# Redesigning a nanobody against enamine/imine deaminase

The target is enamine/imine deaminase: MSIERLETGARMSRIVKHNGTVYLCGQVCSDAEQNITEQTQTMLNKVEALLEQAGSSKKHMLSATIYVKSMEYFADMNAVWDAWVPEGYAPARACVEAKMARDALLVEISVVAALK

The starting nanobody, numbered sequentially along its chain: QVQLQESGGGLVQAGGSLRLSCAASGRTDSINTIAWFRQTPGKEREFVAAIIWRSGITLYADSVKGRLTISRGNAKNTVSLQMNVLKPDDTAVYYCAASLLDSDVRYPYWGQGTQVTVSS

Predicted starting complex, target first:
Amino acid sequence: MSIERLETGARMSRIVKHNGTVYLCGQVCSDAEQNITEQTQTMLNKVEALLEQAGSSKKHMLSATIYVKSMEYFADMNAVWDAWVPEGYAPARACVEAKMARDALLVEISVVAALK
Amino acid sequence: QVQLQESGGGLVQAGGSLRLSCAASGRTDSINTIAWFRQTPGKEREFVAAIIWRSGITLYADSVKGRLTISRGNAKNTVSLQMNVLKPDDTAVYYCAASLLDSDVRYPYWGQGTQVTVSS
Repeated sequence: MSIERLETGARMSRIVKHNGTVYLCGQVCSDAEQNITEQTQTMLNKVEALLEQAGSSKKHMLSATIYVKSMEYFADMNAVWDAWVPEGYAPARACVEAKMARDALLVEISVVAALK
Repeated sequence: QVQLQESGGGLVQAGGSLRLSCAASGRTDSINTIAWFRQTPGKEREFVAAIIWRSGITLYADSVKGRLTISRGNAKNTVSLQMNVLKPDDTAVYYCAASLLDSDVRYPYWGQGTQVTVSS
């Protein structure tokens, strides 16, 4: 089956689709000056928008890997995640501590989803 | 263990207001978030609002922004949901739920629910 790439730049595509599966590039907040709650909120808003653009949705997520700069942010990140994820549709999720590409980033997510 | 008890439900006319309360007891020092959900028979339970216990930061479903306000209550370990400009579509059983700081379970504790009925 063919690979479809959307919003392709020199370093990465924001969306890659293959065999009914959607891969998003890593997503981070809209404003890295914000606290962990706001960074998580804007990050997930961007995930939701890209999923809809790809013909998917947050109910169709298969896998989500969340990277937090420090585990001290885990509970506040989870508060936002728990409010955002539809009941019964949580993806296979991992959350781990990782050093971020920019020091101000507190959270990043990698999402794989199915087409609707 | 955390126990949650809702109160304040009832019958109200459209355009009216109602104040729900959720009282938490037991191991309340472990609470991360208190949230309100609602459910109409035959439909999926939906998120309404949440307050992060330690920070006081609030989160809202898009469908209720501007009409419903979650806050800490005046009594210790309580949360209020102020509901304004109520519509018939707001009719549901409202549930209080708690998440914990160190649990893998999304919302391990739930109240019994309180009925809100909005008449036209």

All structures and binding effects here come from computation, and none has been measured.

## The loops facing the target's Ala75 and Asp82

Is changing the binder's asparagine 32 to valine and arginine 106 to histidine likely to make it stickier?

Result: No, likely far less sticky, with no dependable placement on the target. In the reference, initially the starting design, Asn32 hydrogen-bonds to the backbone of target Ala75, and Arg106 to that of target Asp82 and Val85. Valine's side chain cannot hydrogen-bond and histidine is shorter, so either could matter.

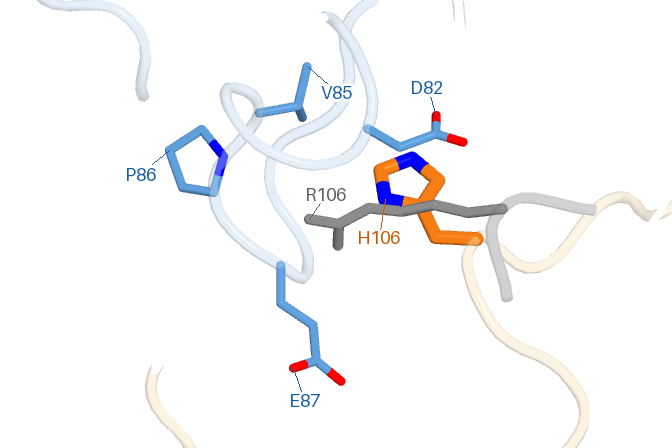
Arginine 106 to histidine near target Asp82 and Val85, with the old side chain gray, the new one orange and target residues blue. In every panel, a dashed line is a polar contact in that particular model; some don't hold up in repeat predictions, and the text doesn't count them.

Do asparagine 32 to leucine, leucine 59 to glutamine and serine 99 to methionine improve predicted binding, or are they a liability?

Result: They are a major predicted liability, and the complex is unresolved. Binder Leu59 rests against target Gln41 and Val80, where polar glutamine may fit poorly. Binder Ser99 only grazes target Asp82.

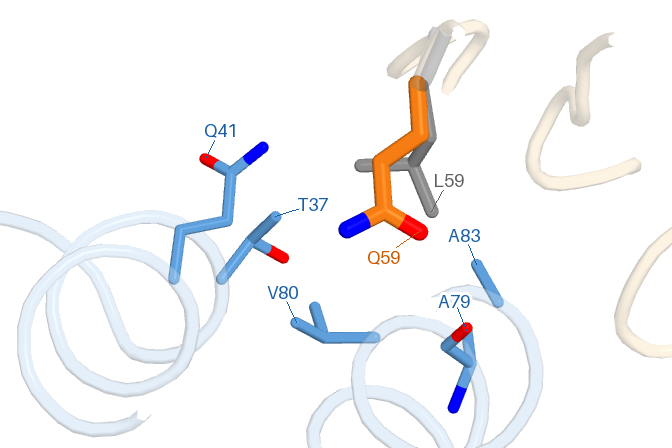
Leucine 59 to glutamine near target Gln41 and Val80, overlaid on the reference pose.

Are isoleucine 57 to alanine and arginine 106 to serine likely to strengthen binding?

Result: Yes, likely, and this variant becomes the reference. Binder Ala57 gives up most of isoleucine's contact with target Thr37. Binder Ser106 trades arginine's backbone bonds for a hydrogen bond to target Asp82, whose acidic group suits a hydroxyl partner. Neither replacement can be credited alone.

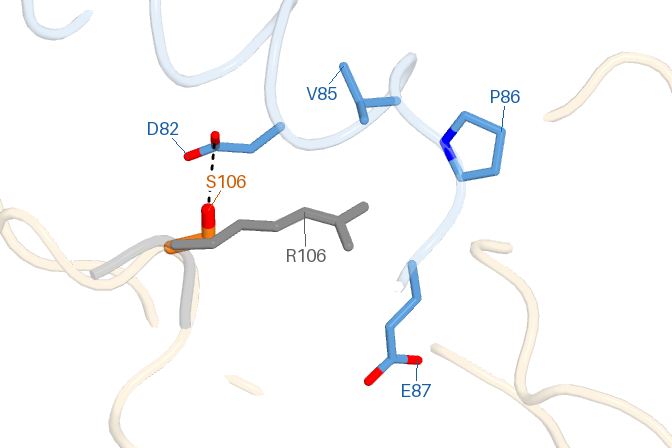
Arginine 106 to serine near target Asp82 and Val85.

## CDR2 and its neighbors around the target's Ala79

Are isoleucine 52 to valine and tyrosine 107 to phenylalanine likely to make the binder stickier?

Result: No, likely less sticky. Binder Ile52 leans on target Ala79, which the shorter valine merely brushes. Binder Phe107 keeps tyrosine's contact with target Asp82, but elsewhere binder Glu44 loses a hydrogen bond to target Tyr89.

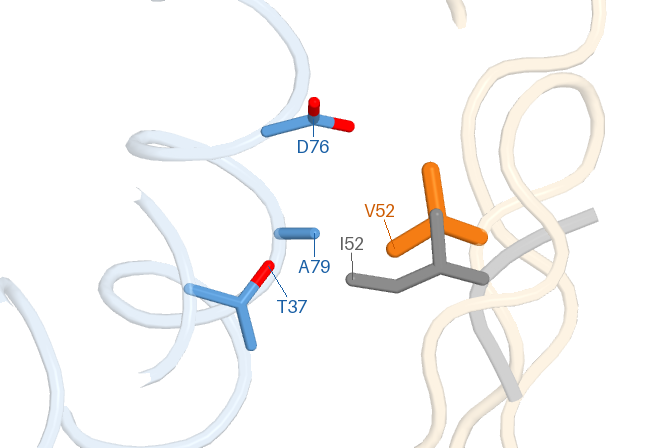
Isoleucine 52 to valine near target Asp76 and Ala79.

Do serine 55 to threonine, glycine 56 to asparagine and leucine 59 to tryptophan help predicted binding, or hurt it?

Result: They are predicted to hurt it badly, and no convincing complex forms. Binder Ser55 and Gly56 have no lasting target contact, while tryptophan adds bulk where Leu59 meets target Gln41 and Val80. The contacts do not identify a cause.

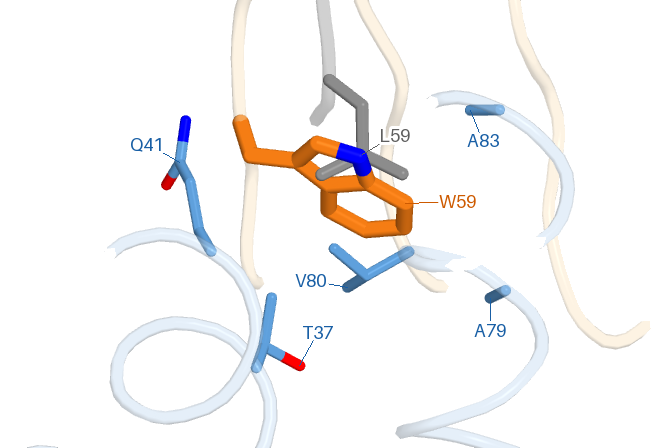
Leucine 59 to tryptophan near target Gln41 and Val80.

Are asparagine 32 to methionine, serine 106 to asparagine and tyrosine 107 to arginine likely to strengthen binding?

Result: No, they probably weaken it greatly, leaving the binder's position uncertain. The replacements remove Asn32's bonding partner for target Ala75 and alter both binder residues lying against target Asp82. Arginine could pair with that acid in principle, but may substitute poorly for a flat ring.

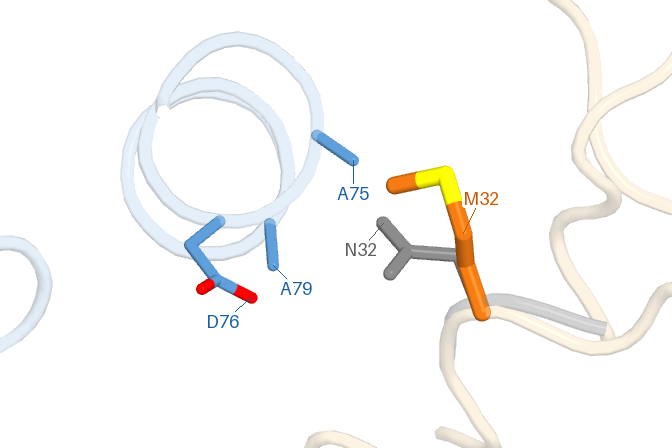
Asparagine 32 to methionine near target Ala75, superimposed on the reference pose.

Are asparagine 32 to serine, threonine 33 to leucine and tyrosine 107 to arginine likely to give a stickier binder?

Result: No, likely much less sticky, again without a settled pose. Serine may be too short for binder Asn32's bond to target Ala75, and leucine enlarges a residue that skims target Ala79. Binder Arg107 recurs, so it remains a suspect.

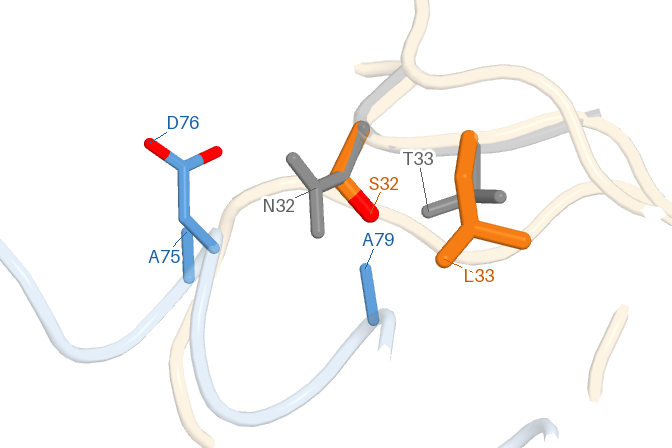
Asparagine 32 to serine and threonine 33 to leucine near target Ala75 and Ala79, overlaid on the reference pose.

Do isoleucine 52 to glutamate, threonine 58 to aspartate and leucine 59 to methionine improve predicted binding, or are they a liability?

Result: They are a severe predicted liability, yielding no reliable complex. These binder positions touch target Ala79, Gln41 and Val80, with Thr58 contributing little. The new acids may be unwelcome, especially Glu52, which would sit near the like-charged target Asp76.

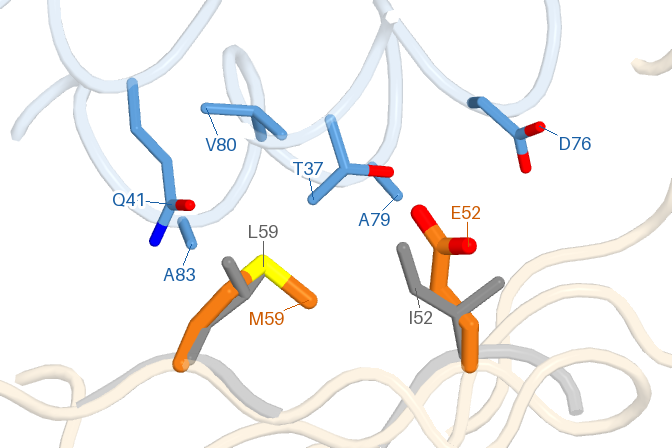
Leucine 59 to methionine and isoleucine 52 to glutamate near target Asp76, Ala79 and Val80, shown on the reference pose.

## Across the target's face, from Thr37 to Asp82

Are isoleucine 34 to methionine, serine 55 to threonine and serine 106 to arginine likely to strengthen binding?

Result: No, they probably weaken it sharply, and the docking is ambiguous. Of the original residues, only binder Ser106 holds the target, through Asp82. Since the starting design docks with Arg106, the contacts do not explain so large a drop.

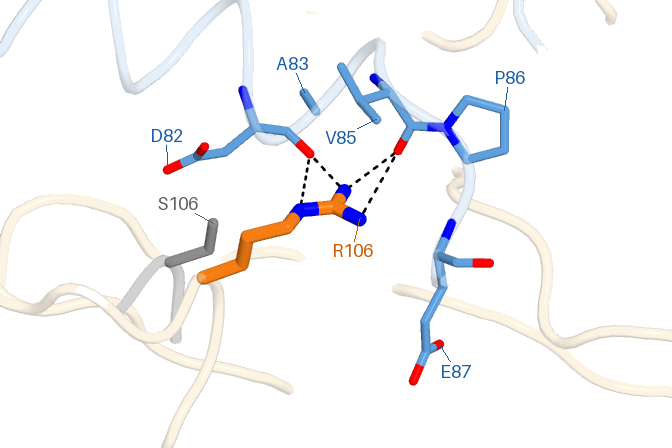
Serine 106 to arginine near target Asp82 and Val85.

Are asparagine 32 to leucine, leucine 59 to phenylalanine and tyrosine 107 to phenylalanine likely to make the binder stickier?

Result: No, likely less sticky. Binder Leu32 spreads over target Ala75, Asn78 and Ala79 but cannot make asparagine's hydrogen bond. Binder Phe59 lies on target Ala79, Val80 and Ala83, and Phe107 also reaches Ala83. Binder Tyr60 gains a backbone bond to target Gln41, while Glu44 and Ser106 lose their bonds to target Tyr89 and Asp82. The extra nonpolar contact apparently does not compensate.

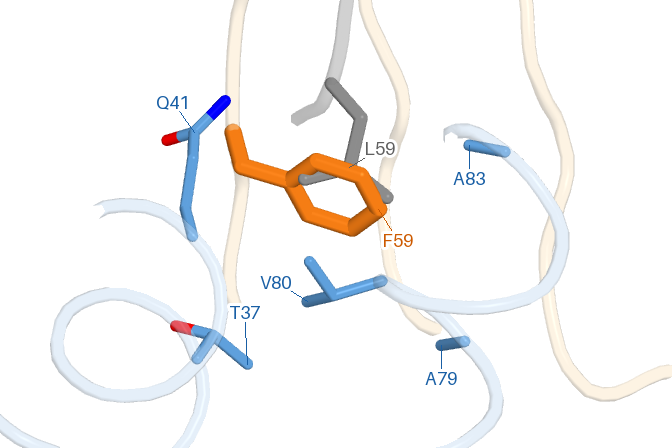
Leucine 59 to phenylalanine near target Ala79, Val80 and Ala83.

Do alanine 57 to tyrosine, leucine 101 to phenylalanine and tyrosine 107 to leucine help predicted binding, or hurt it?

Result: They are predicted to hurt it greatly, with no trustworthy pose. Large rings replace binder residues that lightly touch target Thr37 and Ala75, possibly crowding them, while the binder's ring against target Asp82 disappears.

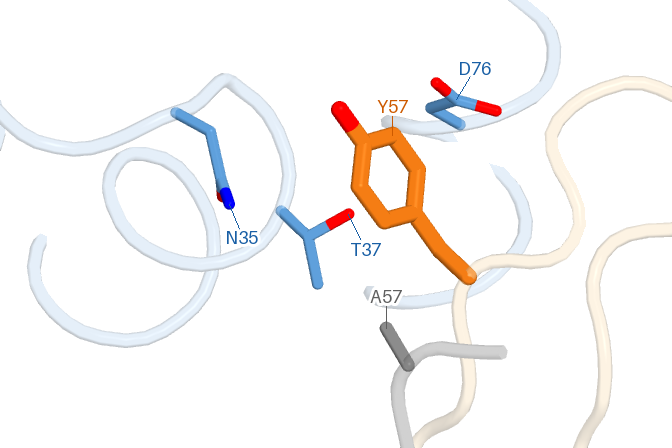
Alanine 57 to tyrosine near target Asn35 and Thr37.

Are threonine 33 to serine, isoleucine 52 to threonine and leucine 101 to glutamine likely to strengthen binding?

Result: No, they probably weaken it greatly. Binder Ser33 still grazes target Ala79, but Thr52 shifts from Ala79 to Asp76, and Gln101 leaves Ala75. Binder Ser55 and Ser99 gain hydrogen bonds to target Asp76 and Asp82, while Glu44 loses target Tyr89 and Leu59 swaps target Gln41 for Thr37. Reduced hydrophobic cover may outweigh the new bonds.

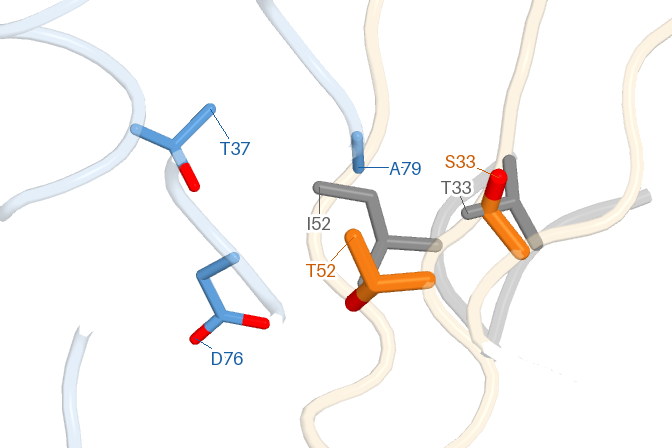
Isoleucine 52 to threonine and threonine 33 to serine near target Asp76 and Ala79.

Are isoleucine 52 to methionine and leucine 59 to glycine likely to give a stickier binder?

Result: No, likely far less sticky, and the binder finds no clear seat. Glycine removes the side chain covering target Gln41 and Val80, and flexible methionine may fit target Ala79 less well than branched isoleucine.

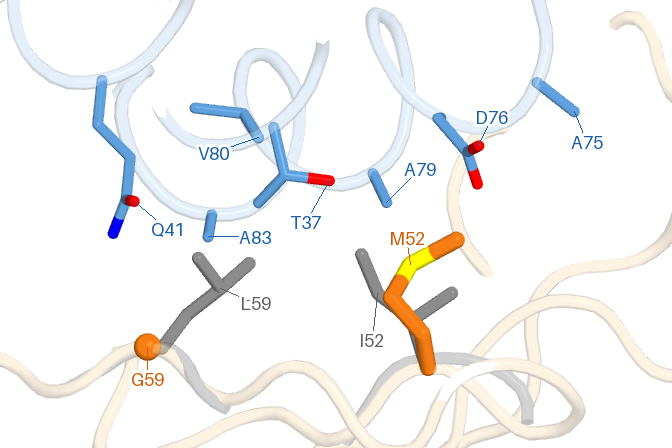
Leucine 59 to glycine and isoleucine 52 to methionine near target Ala79 and Val80, overlaid on the reference pose.

## CDR2 and CDR3 along the target's helices

Do glycine 56 to asparagine, leucine 101 to proline and serine 106 to arginine improve predicted binding, or are they a liability?

Result: They are a predicted liability. Binder Asn56 stays clear of the target, and Pro101 skims target Phe74, Ala75 and Asn78. Binder Arg106 regains its bonds to the backbone of target Asp82 and Val85, but Glu44 loses target Tyr89. Arginine's reach is evidently no guarantee of a gain.

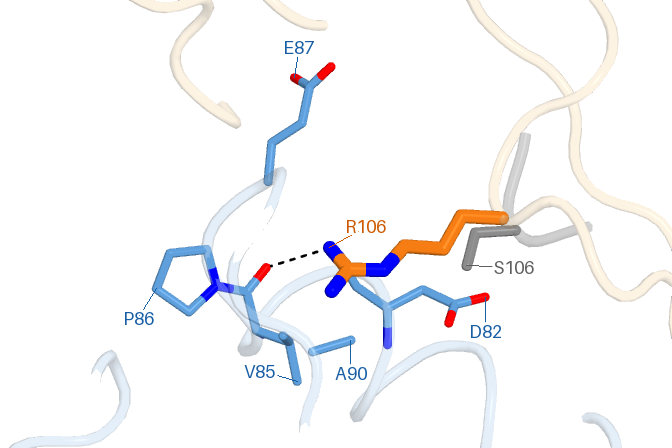
Serine 106 to arginine near target Asp82, Val85 and Pro86.

Are alanine 57 to proline and leucine 59 to proline likely to strengthen binding?

Result: No, they probably weaken it severely, leaving no credible pose. Proline restricts the backbone and lacks its hydrogen-bond donor, so this pair may distort the binder strand facing target Thr37, Gln41 and Val80.

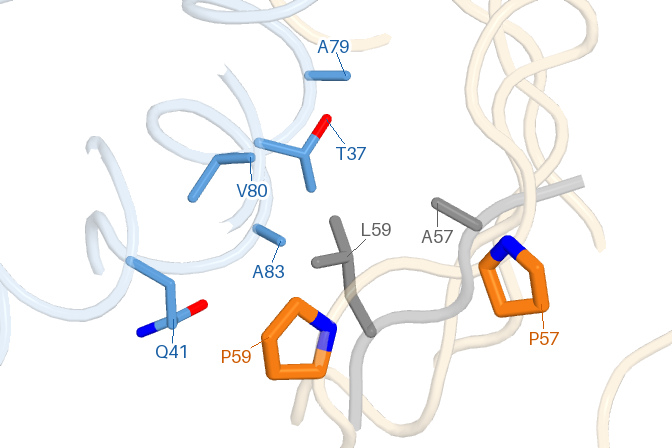
Leucine 59 to proline and alanine 57 to proline near target Thr37, Gln41 and Val80.

Are asparagine 32 to arginine, threonine 58 to arginine and leucine 59 to glutamine likely to make the binder stickier?

Result: No, likely much less sticky, with the complex poorly defined. Long, charged side chains replace compact ones beside target Ala75 and Gln41, and binder Gln59 again offers a polar group to greasy target Val80.

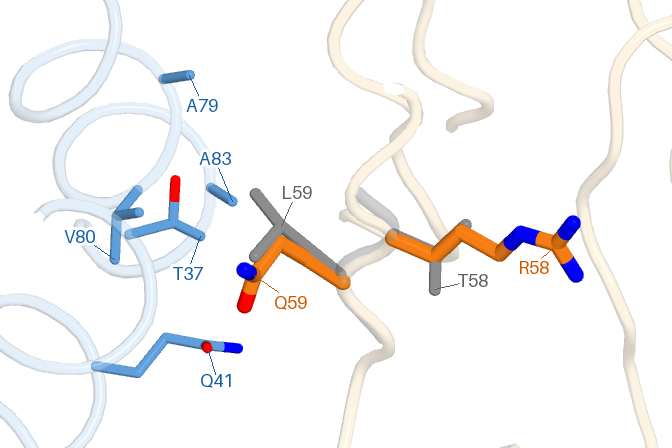
Leucine 59 to glutamine and threonine 58 to arginine near target Gln41 and Val80, superimposed on the reference pose.

Do serine 55 to threonine, leucine 59 to tryptophan and serine 99 to histidine help predicted binding, or hurt it?

Result: They are predicted to help, and this variant becomes the reference. Binder Trp59 keeps leucine's contacts with target Gln41 and Val80, and its broad ring adds Thr37 and Ala79. Where serine made no stable contact, binder His99 lies against target Asn78, Ala79 and Asp82 and hydrogen-bonds to that aspartate. Binder Thr55 stays off the target.

Nearby, binder Thr33 and Phe37 settle onto target Ala79 and Ala83, and Asn32 switches its bond from target Ala75 to Asp76. Binder Ile52 lets go of target Ala79, and Glu44 of target Tyr89. Thr55 and Trp59 fared badly earlier with Asn56 and without His99, so their value seems to depend on their company.

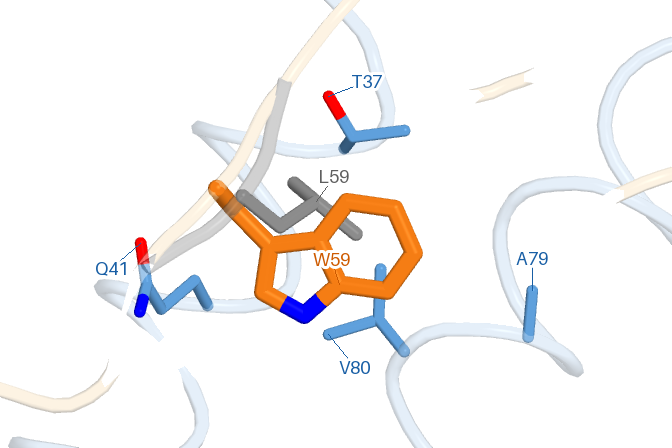
Leucine 59 to tryptophan near target Thr37, Gln41, Ala79 and Val80, with the old binder overlaid on the new pose.

Are threonine 33 to serine, glycine 56 to asparagine and serine 106 to glycine likely to strengthen binding?

Result: Yes, likely, and all are carried forward. Binder Ser33 and Gly106 ease away from target Ala79 and Asp82, and Asn56 makes no lasting contact. Binder Asn32 returns from target Asp76 to the Ala75 backbone. Smaller side chains may let the loops settle, but the contacts do not clearly explain the gain.

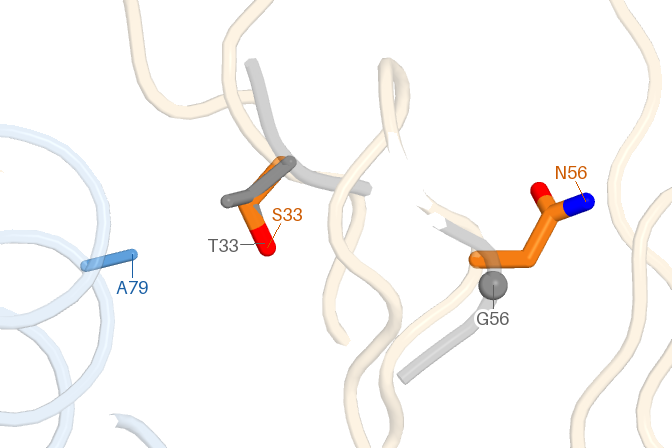
Threonine 33 to serine and glycine 56 to asparagine, with target Ala79.

## What the target wants

That last variant is the best overall, with a confidently modelled interface and far better predicted binding than the start: QVQLQESGGGLVQAGGSLRLSCAASGRTDSINSIAWFRQTPGKEREFVAAIIWRTNATWYADSVKGRLTISRGNAKNTVSLQMNVLKPDDTAVYYCAAHLLDSDVGYPYWGQGTQVTVSS

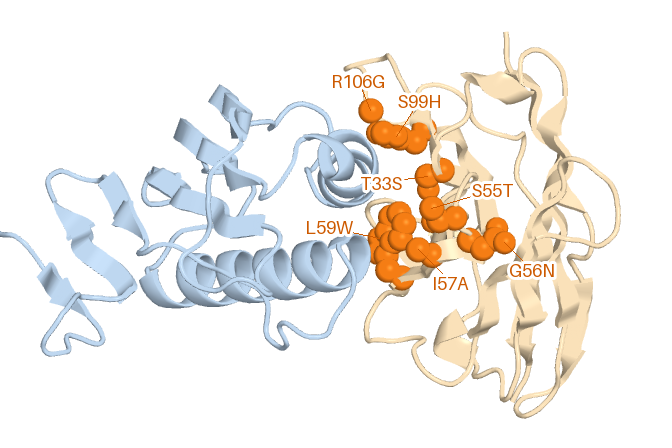
The final complex, with the target pale blue, the binder pale orange and side chains that differ from the start as orange spheres.

The predictions favor aromatic rings over the target's small nonpolar residues Ala79, Val80 and Ala83. Binder Trp59 spans from target Thr37 and Gln41 to Ala79 and Val80, while binder Phe37, Phe47 and Tyr107 cover Ala83. Binder His99 supplies both a ring and a hydrogen bond to target Asp82, and Tyr107 bonds to the backbone of target Ala79.

Around this core, they favor compact, polar Asn32 on the binder for the target's Ala75 backbone, and branched Ile52 against target Thr37 and Asp76. Complementary charges complete the rim, pairing binder Arg54 with target Asp76 and binder Glu44 with target Lys59. Small residues suit binder positions 33, 57 and 106.

They disfavor replacing binder Asn32, Ile52, Leu101 or Tyr107, and putting glutamine, glycine or proline at position 59. Every variant combines replacements, however, so these preferences are inferences, and a side chain that fares poorly in one combination can do well in another.